Q: The target is a response regulator from Clostridium, possibly a single domain of it: MNIFVSDTLQNLKNGLEKRGYSTYNNNNYDVIICDLKGDMLIDKYLKNNKRNTDILIIDSAGKTIEEIENILNIRINDCII

The starting binder is an antibody Fv: VH: EVQLLESGPELVRLGASVKVSCKASGYTSPFYFMYWVKQSHGKSLEWIGYIFYHNASTSYNQKFKGKATLTVDKSSSTAFMHLNSLTSEDSAVYYCARSDVNFSADDKSDYWGQGTSVTVSS VL: DIVMTQAAPSVPVTPGESVSISCRSSKSLLNSRGHYKLYWFLQRPGQSPQLLIYRASNRYSGVPDRFSGSGSGTAFTLRISKVEAEDVGVYYCMQSLGGRLTFGGGTKLDVK

Here is the predicted structure of the unmutated complex.
Amino acid sequence: MNIFVSDTLQNLKNGLEKRGYSTYNNNNYDVIICDLKGDMLIDKYLKNNKRNTDILIIDSAGKTIEEIENILNIRINDCII
Amino acid sequence: EVQLLESGPELVRLGASVKVSCKASGYTSPFYFMYWVKQSHGKSLEWIGYIFYHNASTSYNQKFKGKATLTVDKSSSTAFMHLNSLTSEDSAVYYCARSDVNFSADDKSDYWGQGTSVTVSS
Amino acid sequence: DIVMTQAAPSVPVTPGESVSISCRSSKSLLNSRGHYKLYWFLQRPGQSPQLLIYRASNRYSGVPDRFSGSGSGTAFTLRISKVEAEDVGVYYCMQSLGGRLTFGGGTKLDVK
Repeated sequence: MNIFVSDTLQNLKNGLEKRGYSTYNNNNYDVIICDLKGDMLIDKYLKNNKRNTDILIIDSAGKTIEEIENILNIRINDCII
Repeated sequence: EVQLLESGPELVRLGASVKVSCKASGYTSPFYFMYWVKQSHGKSLEWIGYIFYHNASTSYNQKFKGKATLTVDKSSSTAFMHLNSLTSEDSAVYYCARSDVNFSADDKSDYWGQGTSVTVSS
Repeated sequence: DIVMTQAAPSVPVTPGESVSISCRSSKSLLNSRGHYKLYWFLQRPGQSPQLLIYRASNRYSGVPDRFSGSGSGTAFTLRISKVEAEDVGVYYCMQSLGGRLTFGGGTKLDVK
């Protein structure tokens, strides 16, 4: 599982890395986290990604890191077998 | 390729405890579920629970709550199942099995341990 | 809990013939993402289970194309065309809807 975090969200990126999530740049992300209204770059992030299906997009606006983790865990639990 | 090696056969007394280990060889992402399955002689497979290796979160079949405890040791790449208060109904083969988290619908992994025979004697 | 039923405990087959193994669930196995959370495993004598089919109809890597899965809702079928001697064992269906796993009782393939 690879997570892209927008460059404008460095504190969130650091927090996720401390919690053990991988944010390596391999252009094959399962999750894209950005401020959809603030950075307006989601189309660029999707275009740069190796695949355009089965991607979870999380709007960071108004969400704590714990709320973002809850969203991740819902999708992760759908991948149990 | 990932391989799962379980601990060897156990002969244990009524009322004792046993700890079955499941060691993964080969490195992969920590984002996987290790689940455990019981098979009594001549019977079907029965799910015990799973543990998410990354954060050690667990979910149990209600039937096994209080009987089984699942843990992981990341330093040794080993998952454990602890069974307490053993009775003759706990005599079975116990499998560990691994499924990696994959958001792509085209990818699937399936890895099973060789099984651990537990025999409870009076 | 979702009950998984394999009505036939055993199915006789002659090598080279085709066989179908049925599995039914007590409720629909369709999840919110449009996937049927239904799986088929083979357990050969003295071996661990091995995955054959995932999400009702997808062959797992390395599984021969003579194995196919079909079905929807609550009724599912594993088909084995041109059965070979190595196909002997017990076939289990399993569901994983909502992260809770339930196995069928198994169907033994009895090669004559």

Where do they meet?

A: Mainly along the end of the target sequence, from Arg75 to the terminal Ile81, together with Met1, Arg19 to Tyr21, Asp30, Val31 and the region around Asp54. Target residues have no prefix, while H: and L: mark the binder's heavy and light chains, each numbered sequentially. All structures and binding changes here are computed, not measured, with outcomes reflecting how a structure predictor scores each interface.

Q: With the starting design as the baseline, what does L:p.Arg33Glu in CDR-L1 do?

A: It is predicted to be neutral, so the baseline stays. L:Arg33 forms a salt bridge with Asp54 but lies against the like-charged Arg75. Glutamate pairs with Arg75 instead, and L:Ser96 gains a hydrogen bond to the Ile81 backbone. With both charges on offer, the edit seems to trade one pairing for another.

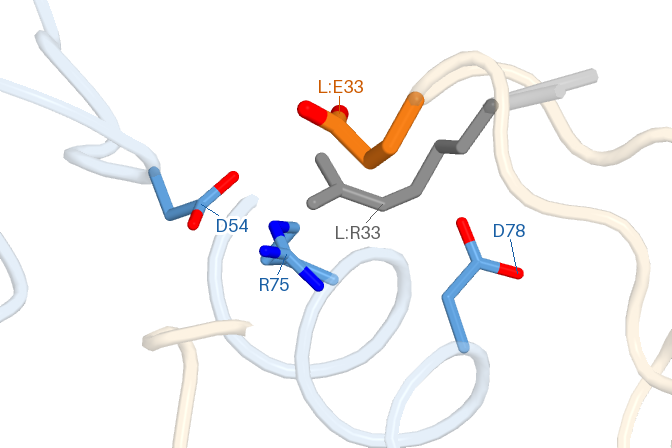
L:p.Arg33Glu is shown with the old side chain gray, the new one orange, and target residues Asp54, Arg75 and Asp78 blue. Here and below, any dashes link polar atoms that lie close in one sampled model; the discussion ignores those that don't recur across predictions.

Q: What about H:p.Phe52Tyr in CDR-H2, with H:p.Ser99Asn and H:p.Ser104Asp in CDR-H3?

A: This design scores level with the baseline and is not kept. Either ring at H:52 rests on Ile76. The serines only graze the target, whereas H:Asn99 packs against Ile81 and hydrogen-bonds to its backbone, and H:Asp104 forms a salt bridge with Arg51. That aspartate also sits near Asp54, where repulsion may offset the gains.

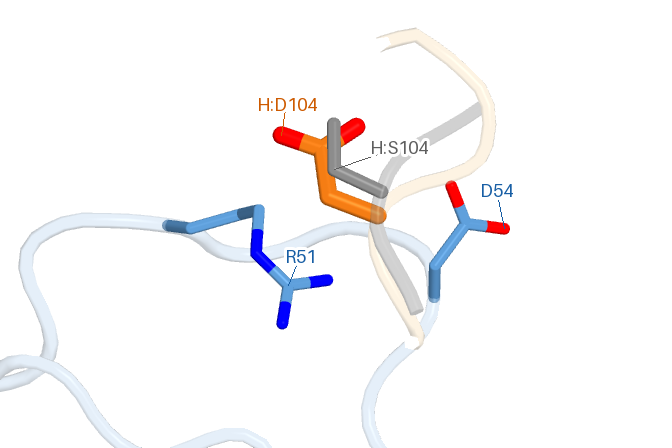
H:p.Ser104Asp appears beside target Arg51 and Asp54.

Q: And two methionines, H:p.Phe33Met in CDR-H1 and H:p.Val101Met in CDR-H3?

A: The pair is expected to hurt and is dropped. In the baseline, H:Phe33 covers Ile76 and Ile80, and H:Val101 meets Ile76 and Cys79. The variant has no reliable placement, so its contacts are unknown. Flexible chains may fit this hydrophobic stretch less well than a ring and a compact branch.

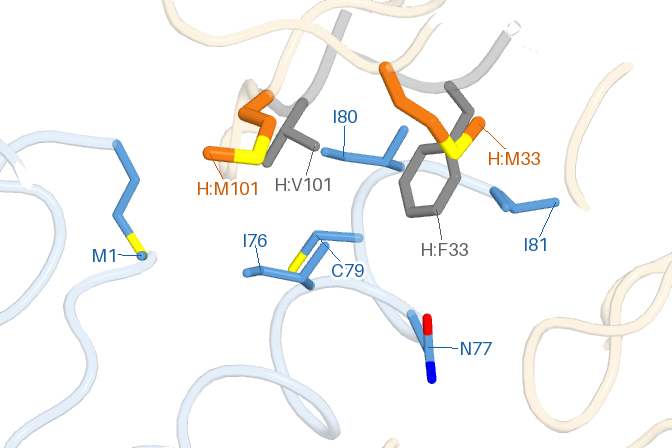
H:p.Phe33Met and H:p.Val101Met are drawn with target residues including Ile76, Cys79 and Ile80.

Q: How does H:p.Phe103Thr in CDR-H3 fare with L:p.Lys37Met in CDR-L1?

A: It scores far below the baseline. H:Phe103 nestles among Met1, Asp30, Val31, Leu56, Arg75, Ile76 and Cys79, while L:Lys37 hydrogen-bonds to the backbones of Asp78 and Ile81. The new arrangement is uncertain. Threonine is probably too small for that pocket and methionine cannot donate those bonds, so either could be responsible.

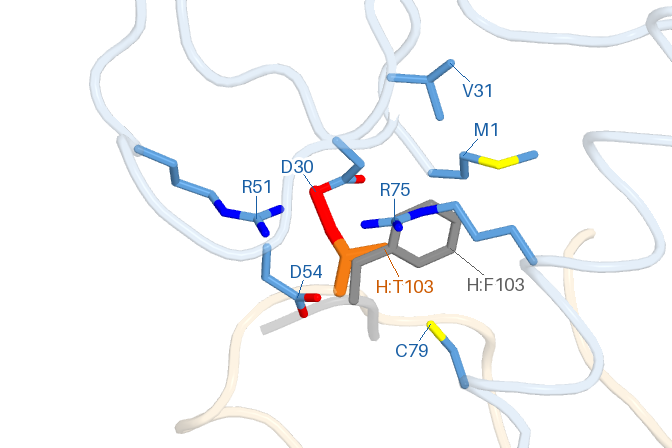
H:p.Phe103Thr sits among target residues including Met1, Val31, Arg75 and Cys79.

Q: What comes of H:p.Phe33Asn plus H:p.Tyr50Pro in CDR-H2?

A: Together they are predicted to be strongly deleterious. Both original rings contact Ile80, and H:Phe33 also reaches Ile76. No dependable complex emerges, but a polar asparagine plausibly removes hydrophobic cover, and proline may distort the backbone as well as removing a ring.

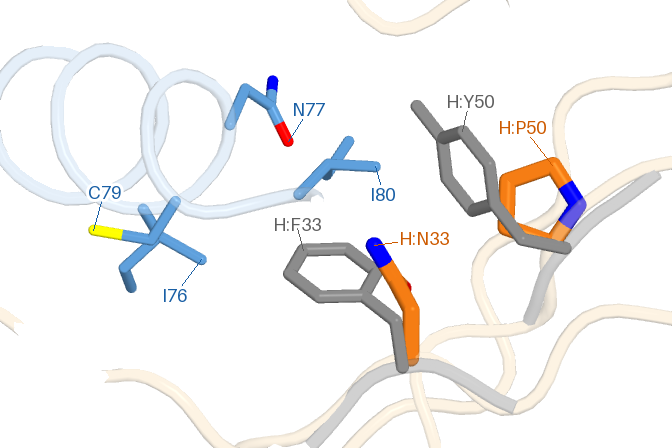
H:p.Phe33Asn and H:p.Tyr50Pro are overlaid on the baseline pose near target Ile76 and Ile80.

Q: Suppose two phenylalanines gain hydroxyls, through H:p.Phe31Tyr in CDR-H1 and H:p.Phe103Tyr?

A: That design is far inferior by the score. H:Phe31 normally lies against Met1 and Tyr21, and H:Phe103 fills its largely nonpolar pocket. Neither tyrosine can be placed with confidence. Burying a hydroxyl at H:103 could be costly, although the two effects cannot be separated.

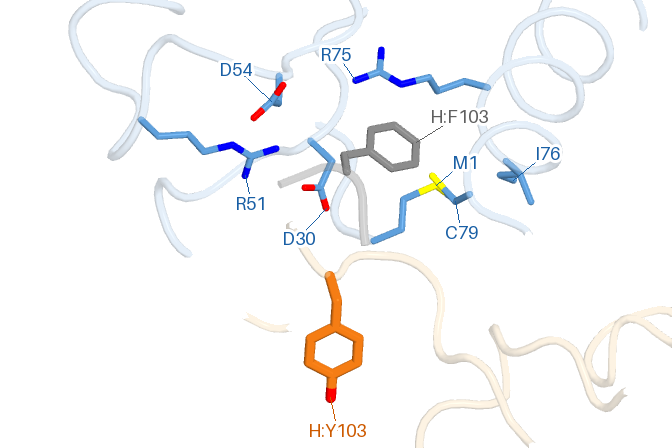
H:p.Phe103Tyr is superimposed on the baseline pose near target Met1, Asp30, Arg75 and Ile76.

Q: What of the branched residues in H:p.Phe33Ile and L:p.Lys37Val?

A: They are expected to hurt badly. The edits remove the ring over Ile76 and Ile80 and the amine that bonds to the Asp78 and Ile81 backbones. The resulting geometry is unresolved, but hydrophobicity alone seems insufficient at one or both positions.

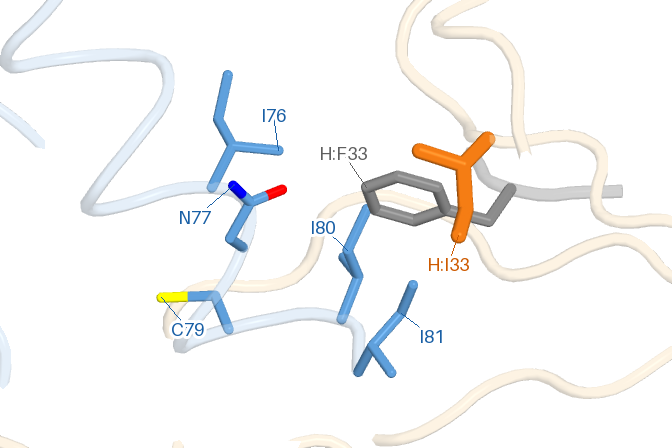
H:p.Phe33Ile is shown with target Ile76, Asn77, Cys79, Ile80 and Ile81.

Q: How about H:p.Phe31Tyr with H:p.Lys108Gln in CDR-H3 and L:p.Leu101Asn in CDR-L3?

A: This combination falls far below the baseline in score, so the starting design still stands. There, H:Phe31 contacts Met1 and Tyr21, L:Leu101 presses against Ile81, and H:Lys108 just brushes it. Without a trustworthy model of the variant, a more polar setting for Ile81 is only one candidate cause, and the tyrosine is another.

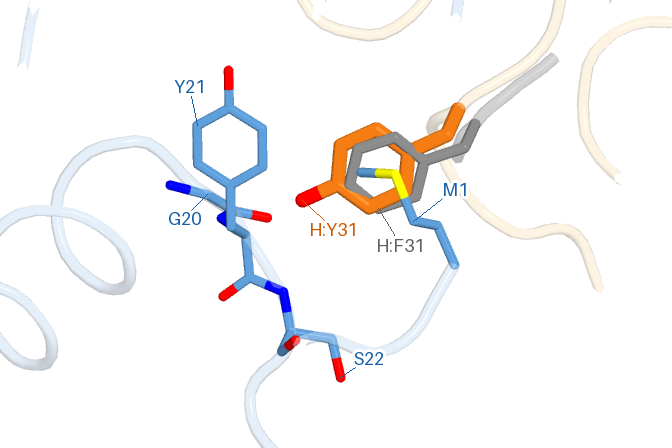
H:p.Phe31Tyr is laid over the baseline pose beside target Met1, Gly20, Tyr21 and Ser22.

Q: What happens when H:p.Ser99Asn accompanies H:p.Asp110Asn, also in CDR-H3?

A: The pair is predicted to be beneficial and enters the baseline. H:Asn99 replaces glancing contacts with a hydrogen bond to the Cys79 backbone. H:Asn110 brushes Ile81, where aspartate had no steady contact. L:Lys37 and L:Ser96 also gain hydrogen bonds to the backbones of Ile80 and Ile81, respectively. Removing an acid near the target's terminal carboxylate may help, though that edit is not isolated.

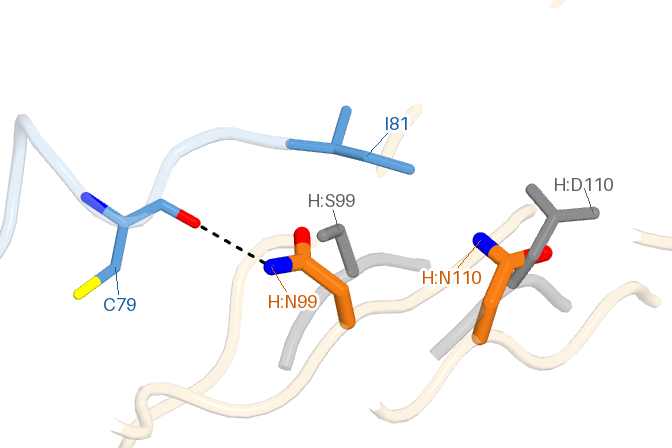
H:p.Ser99Asn and H:p.Asp110Asn appear with target Cys79 and Ile81.

Q: On that baseline, what does H:p.Phe103His do alone?

A: It is predicted to be severely deleterious. Phenylalanine occupies the pocket lined by Met1, Val31, Ile76 and their neighbours, and its backbone hydrogen-bonds to Arg75. The histidine design cannot be positioned reliably. This single edit suggests that a smaller, more polar ring is a poor substitute, consistent with the threonine and tyrosine designs.

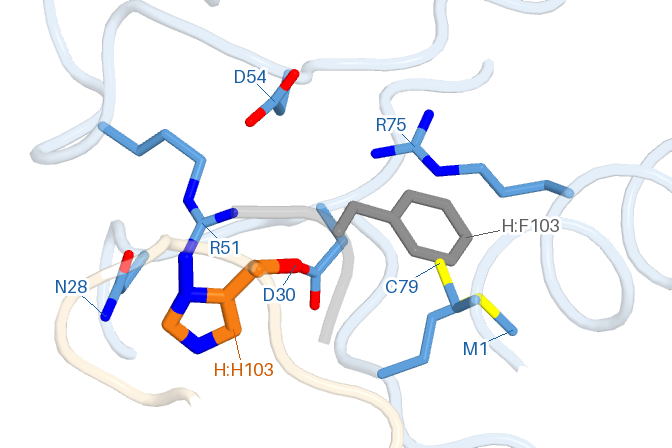
H:p.Phe103His is drawn near target Met1, Asp30, Arg75 and Cys79.

Q: And L:p.Ser96Asp in CDR-L3?

A: By the score it is greatly inferior. Serine hydrogen-bonds to the Ile81 backbone, while aspartate's contacts remain uncertain. A charged aspartate side chain cannot donate that bond, and it would probably repel the terminal carboxylate.

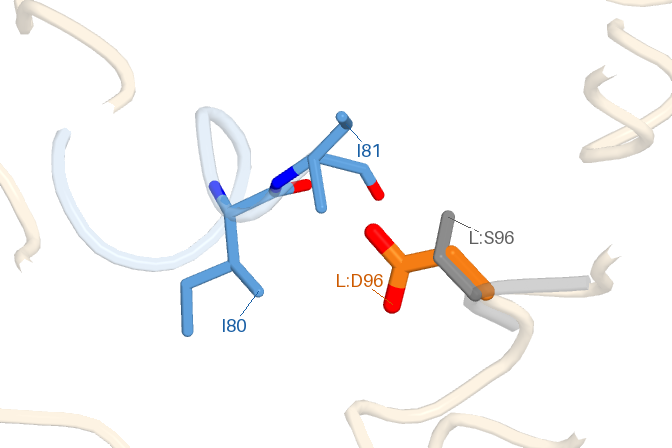
L:p.Ser96Asp is overlaid on the baseline pose next to target Ile80 and Ile81.

Q: What follows from H:p.Tyr35Phe in CDR-H1 with H:p.Asn99Met?

A: The design scores below the baseline and is set aside. H:Phe35 still contacts Ile80 and Ile81 but lacks tyrosine's hydrogen bond to the Ile81 backbone. H:Met99 exchanges the bond to Cys79 for packing against Ile81, and H:His54 loses its bond to the Arg19 backbone. The packing apparently fails to make up for these losses.

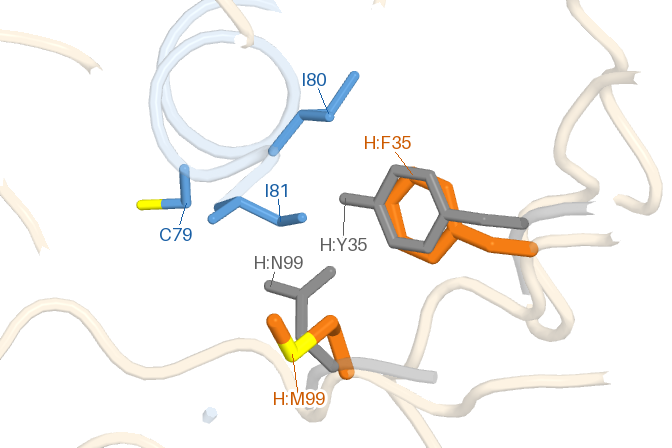
H:p.Tyr35Phe and H:p.Asn99Met are shown with target Cys79, Ile80 and Ile81.

Q: How do H:p.Ser29Asp and H:p.Met34Val in CDR-H1 combine with H:p.Ser104Asp?

A: They are expected to help, and all three are carried forward. H:Asp104 keeps serine's packing against Arg51 and adds a salt bridge, despite nearby Asp54. H:Asp29 now grazes Met1, while H:34 has no steady contact before or after. Elsewhere, L:Lys37 shifts a backbone bond from Ile80 to Asp78, L:Met94 gains contact with Ile81, and H:Asn99 loses its bond to Cys79. The salt bridge may contribute, but it also appeared in an earlier neutral design, so the credit stays with the group.

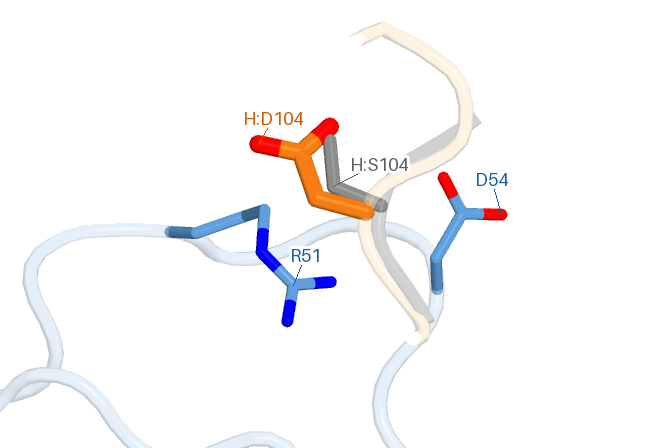
H:p.Ser104Asp is pictured with target Arg51 and Asp54.

Q: What about H:p.Tyr50Leu, H:p.Phe52Trp and L:p.Lys37Phe together?

A: That set is predicted to be highly deleterious. It alters the rings on Ile80 and Ile76 and removes lysine's bonds to the Asp78 and Ile81 backbones. The model settles on no convincing arrangement, leaving crowding and lost hydrogen bonds as possible causes.

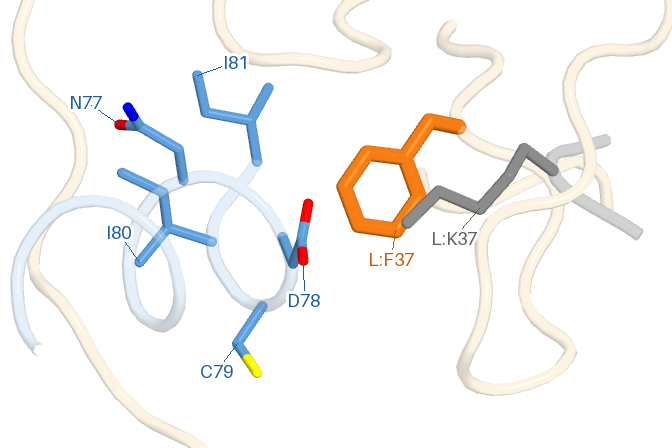
L:p.Lys37Phe appears alongside target Asn77 through Ile81.

Q: How does H:p.Asp104His compare?

A: It scores far below the baseline, so aspartate stays. Histidine still leans on Arg51, but the salt bridge disappears, as does the hydrogen bond from the H:Ala105 backbone to Asp54. Since serine is tolerated here without a salt bridge, histidine's bulk may also disturb the loop.

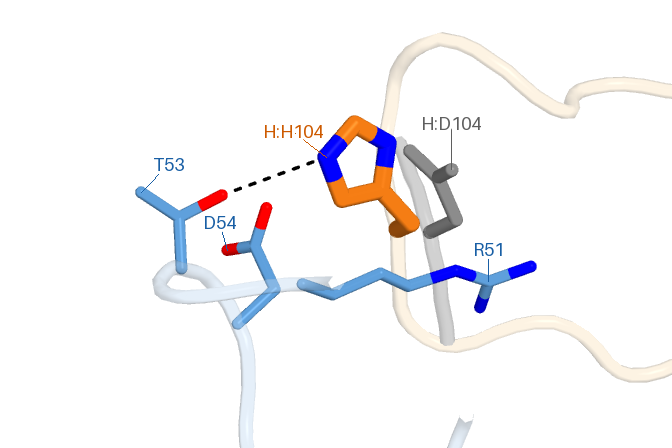
H:p.Asp104His is shown beside target Arg51, Thr53 and Asp54.

Q: And H:p.Phe31Tyr with the CDR-H3 edits H:p.Asn99Arg and H:p.Asn102Ile?

A: These are expected to hurt greatly. In the baseline, H:Phe31 contacts Met1, Gly20 and Tyr21, H:Asn99 rests against Ile81, and H:Asn102 skims Asp30 and Cys79. The new contacts cannot be read reliably. Arginine may be too large beside Ile81, though the earlier designs containing H:Tyr31 also score poorly.

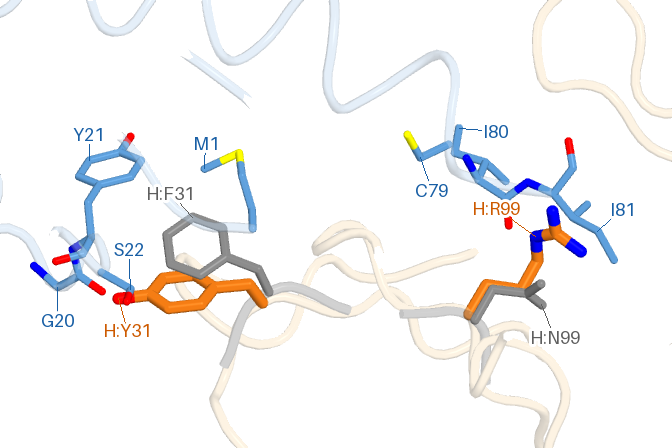
H:p.Phe31Tyr and H:p.Asn99Arg are superimposed on the baseline pose near target Met1, Tyr21, Cys79 and Ile81.

Q: What does H:p.His54Phe in CDR-H2 do?

A: It is superior by the score and becomes the baseline. Histidine touches Gly20 and hydrogen-bonds to the Arg19 backbone. Phenylalanine gives up that bond and lies against both Gly20 and Tyr21, while H:Phe31 loses its Gly20 contact. Nonpolar packing seems to be worth more than the hydrogen bond on this patch.

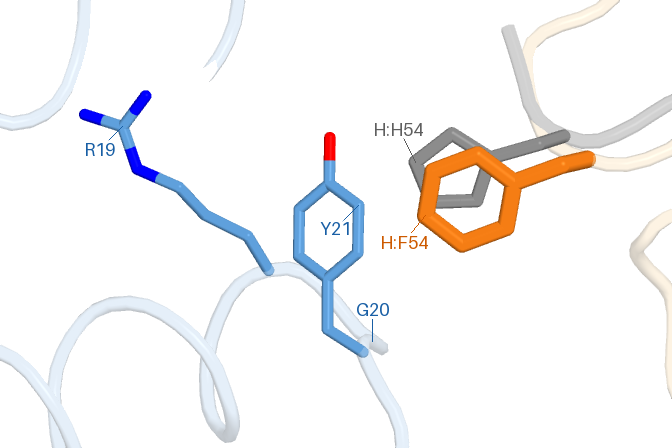
H:p.His54Phe is drawn with target Arg19, Gly20 and Tyr21.

Q: What about H:p.Phe52Tyr with H:p.Asn102Ser?

A: The pair is predicted to be neutral and is not adopted. Tyrosine preserves the contact with Ile76, and serine grazes Cys79 where asparagine grazed both Asp30 and Cys79. Little changes at the interface, which fits the outcome.

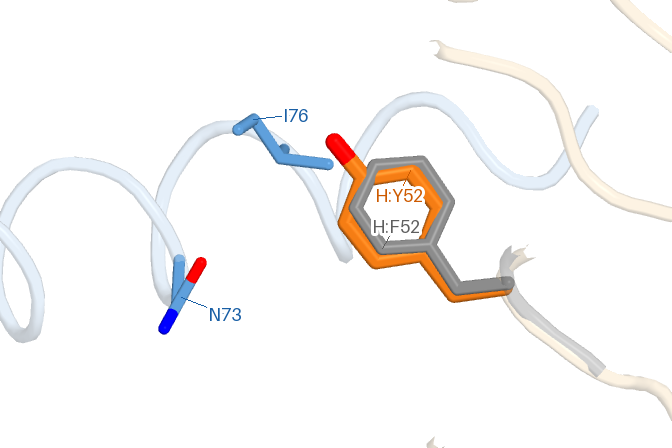
H:p.Phe52Tyr appears near target Asn73 and Ile76.

Q: Which design comes out best overall?

A: The one carrying H:p.Ser29Asp, H:p.Met34Val, H:p.His54Phe, H:p.Ser99Asn, H:p.Ser104Asp and H:p.Asp110Asn, with the light chain unchanged. It scores far above the start, and its predicted interface is moderately confident.

Its sequence is: VH: EVQLLESGPELVRLGASVKVSCKASGYTDPFYFVYWVKQSHGKSLEWIGYIFYFNASTSYNQKFKGKATLTVDKSSSTAFMHLNSLTSEDSAVYYCARNDVNFDADDKSNYWGQGTSVTVSS VL: DIVMTQAAPSVPVTPGESVSISCRSSKSLLNSRGHYKLYWFLQRPGQSPQLLIYRASNRYSGVPDRFSGSGSGTAFTLRISKVEAEDVGVYYCMQSLGGRLTFGGGTKLDVK

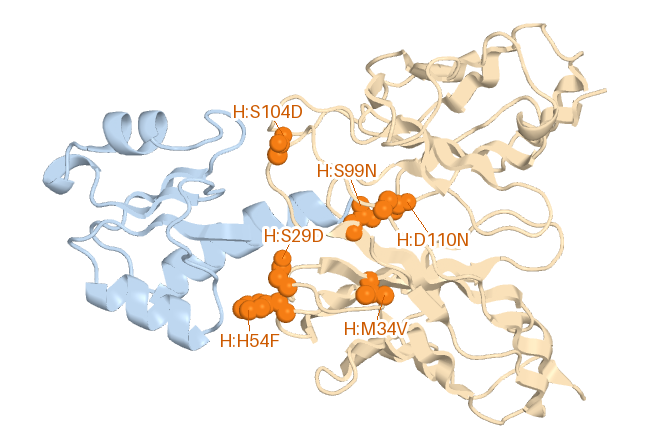
The whole final complex shows the target in pale blue and the binder in pale orange, with side chains that differ from the start as orange spheres.

Q: So what does this target want from a binder?

A: The predictions favor nonpolar rings on its hydrophobic patches. Single edits support phenylalanine at H:103, in the pocket around Met1, Val31 and Ile76, and at H:54, against Gly20 and Tyr21. Combined edits argue less directly for keeping H:Phe31, H:Phe33, H:Tyr50 and H:Val101, while H:52 appears to accept phenylalanine or tyrosine.

Around the target's terminus, they favor hydrogen-bond donors such as L:Lys37, L:Tyr39 and L:Ser96, nonpolar cover from L:Met94 and L:Leu101, and the paired asparagines at H:99 and H:110. Beside Arg51, aspartate is preferred to histidine at H:104, although the final model retains its packing without the salt bridge.

The predictions argue against shrinking H:103 or making it polar, and against placing an acid at L:96. Designs that replace L:Lys37 with a hydrophobic residue also score very poorly, though always alongside other edits.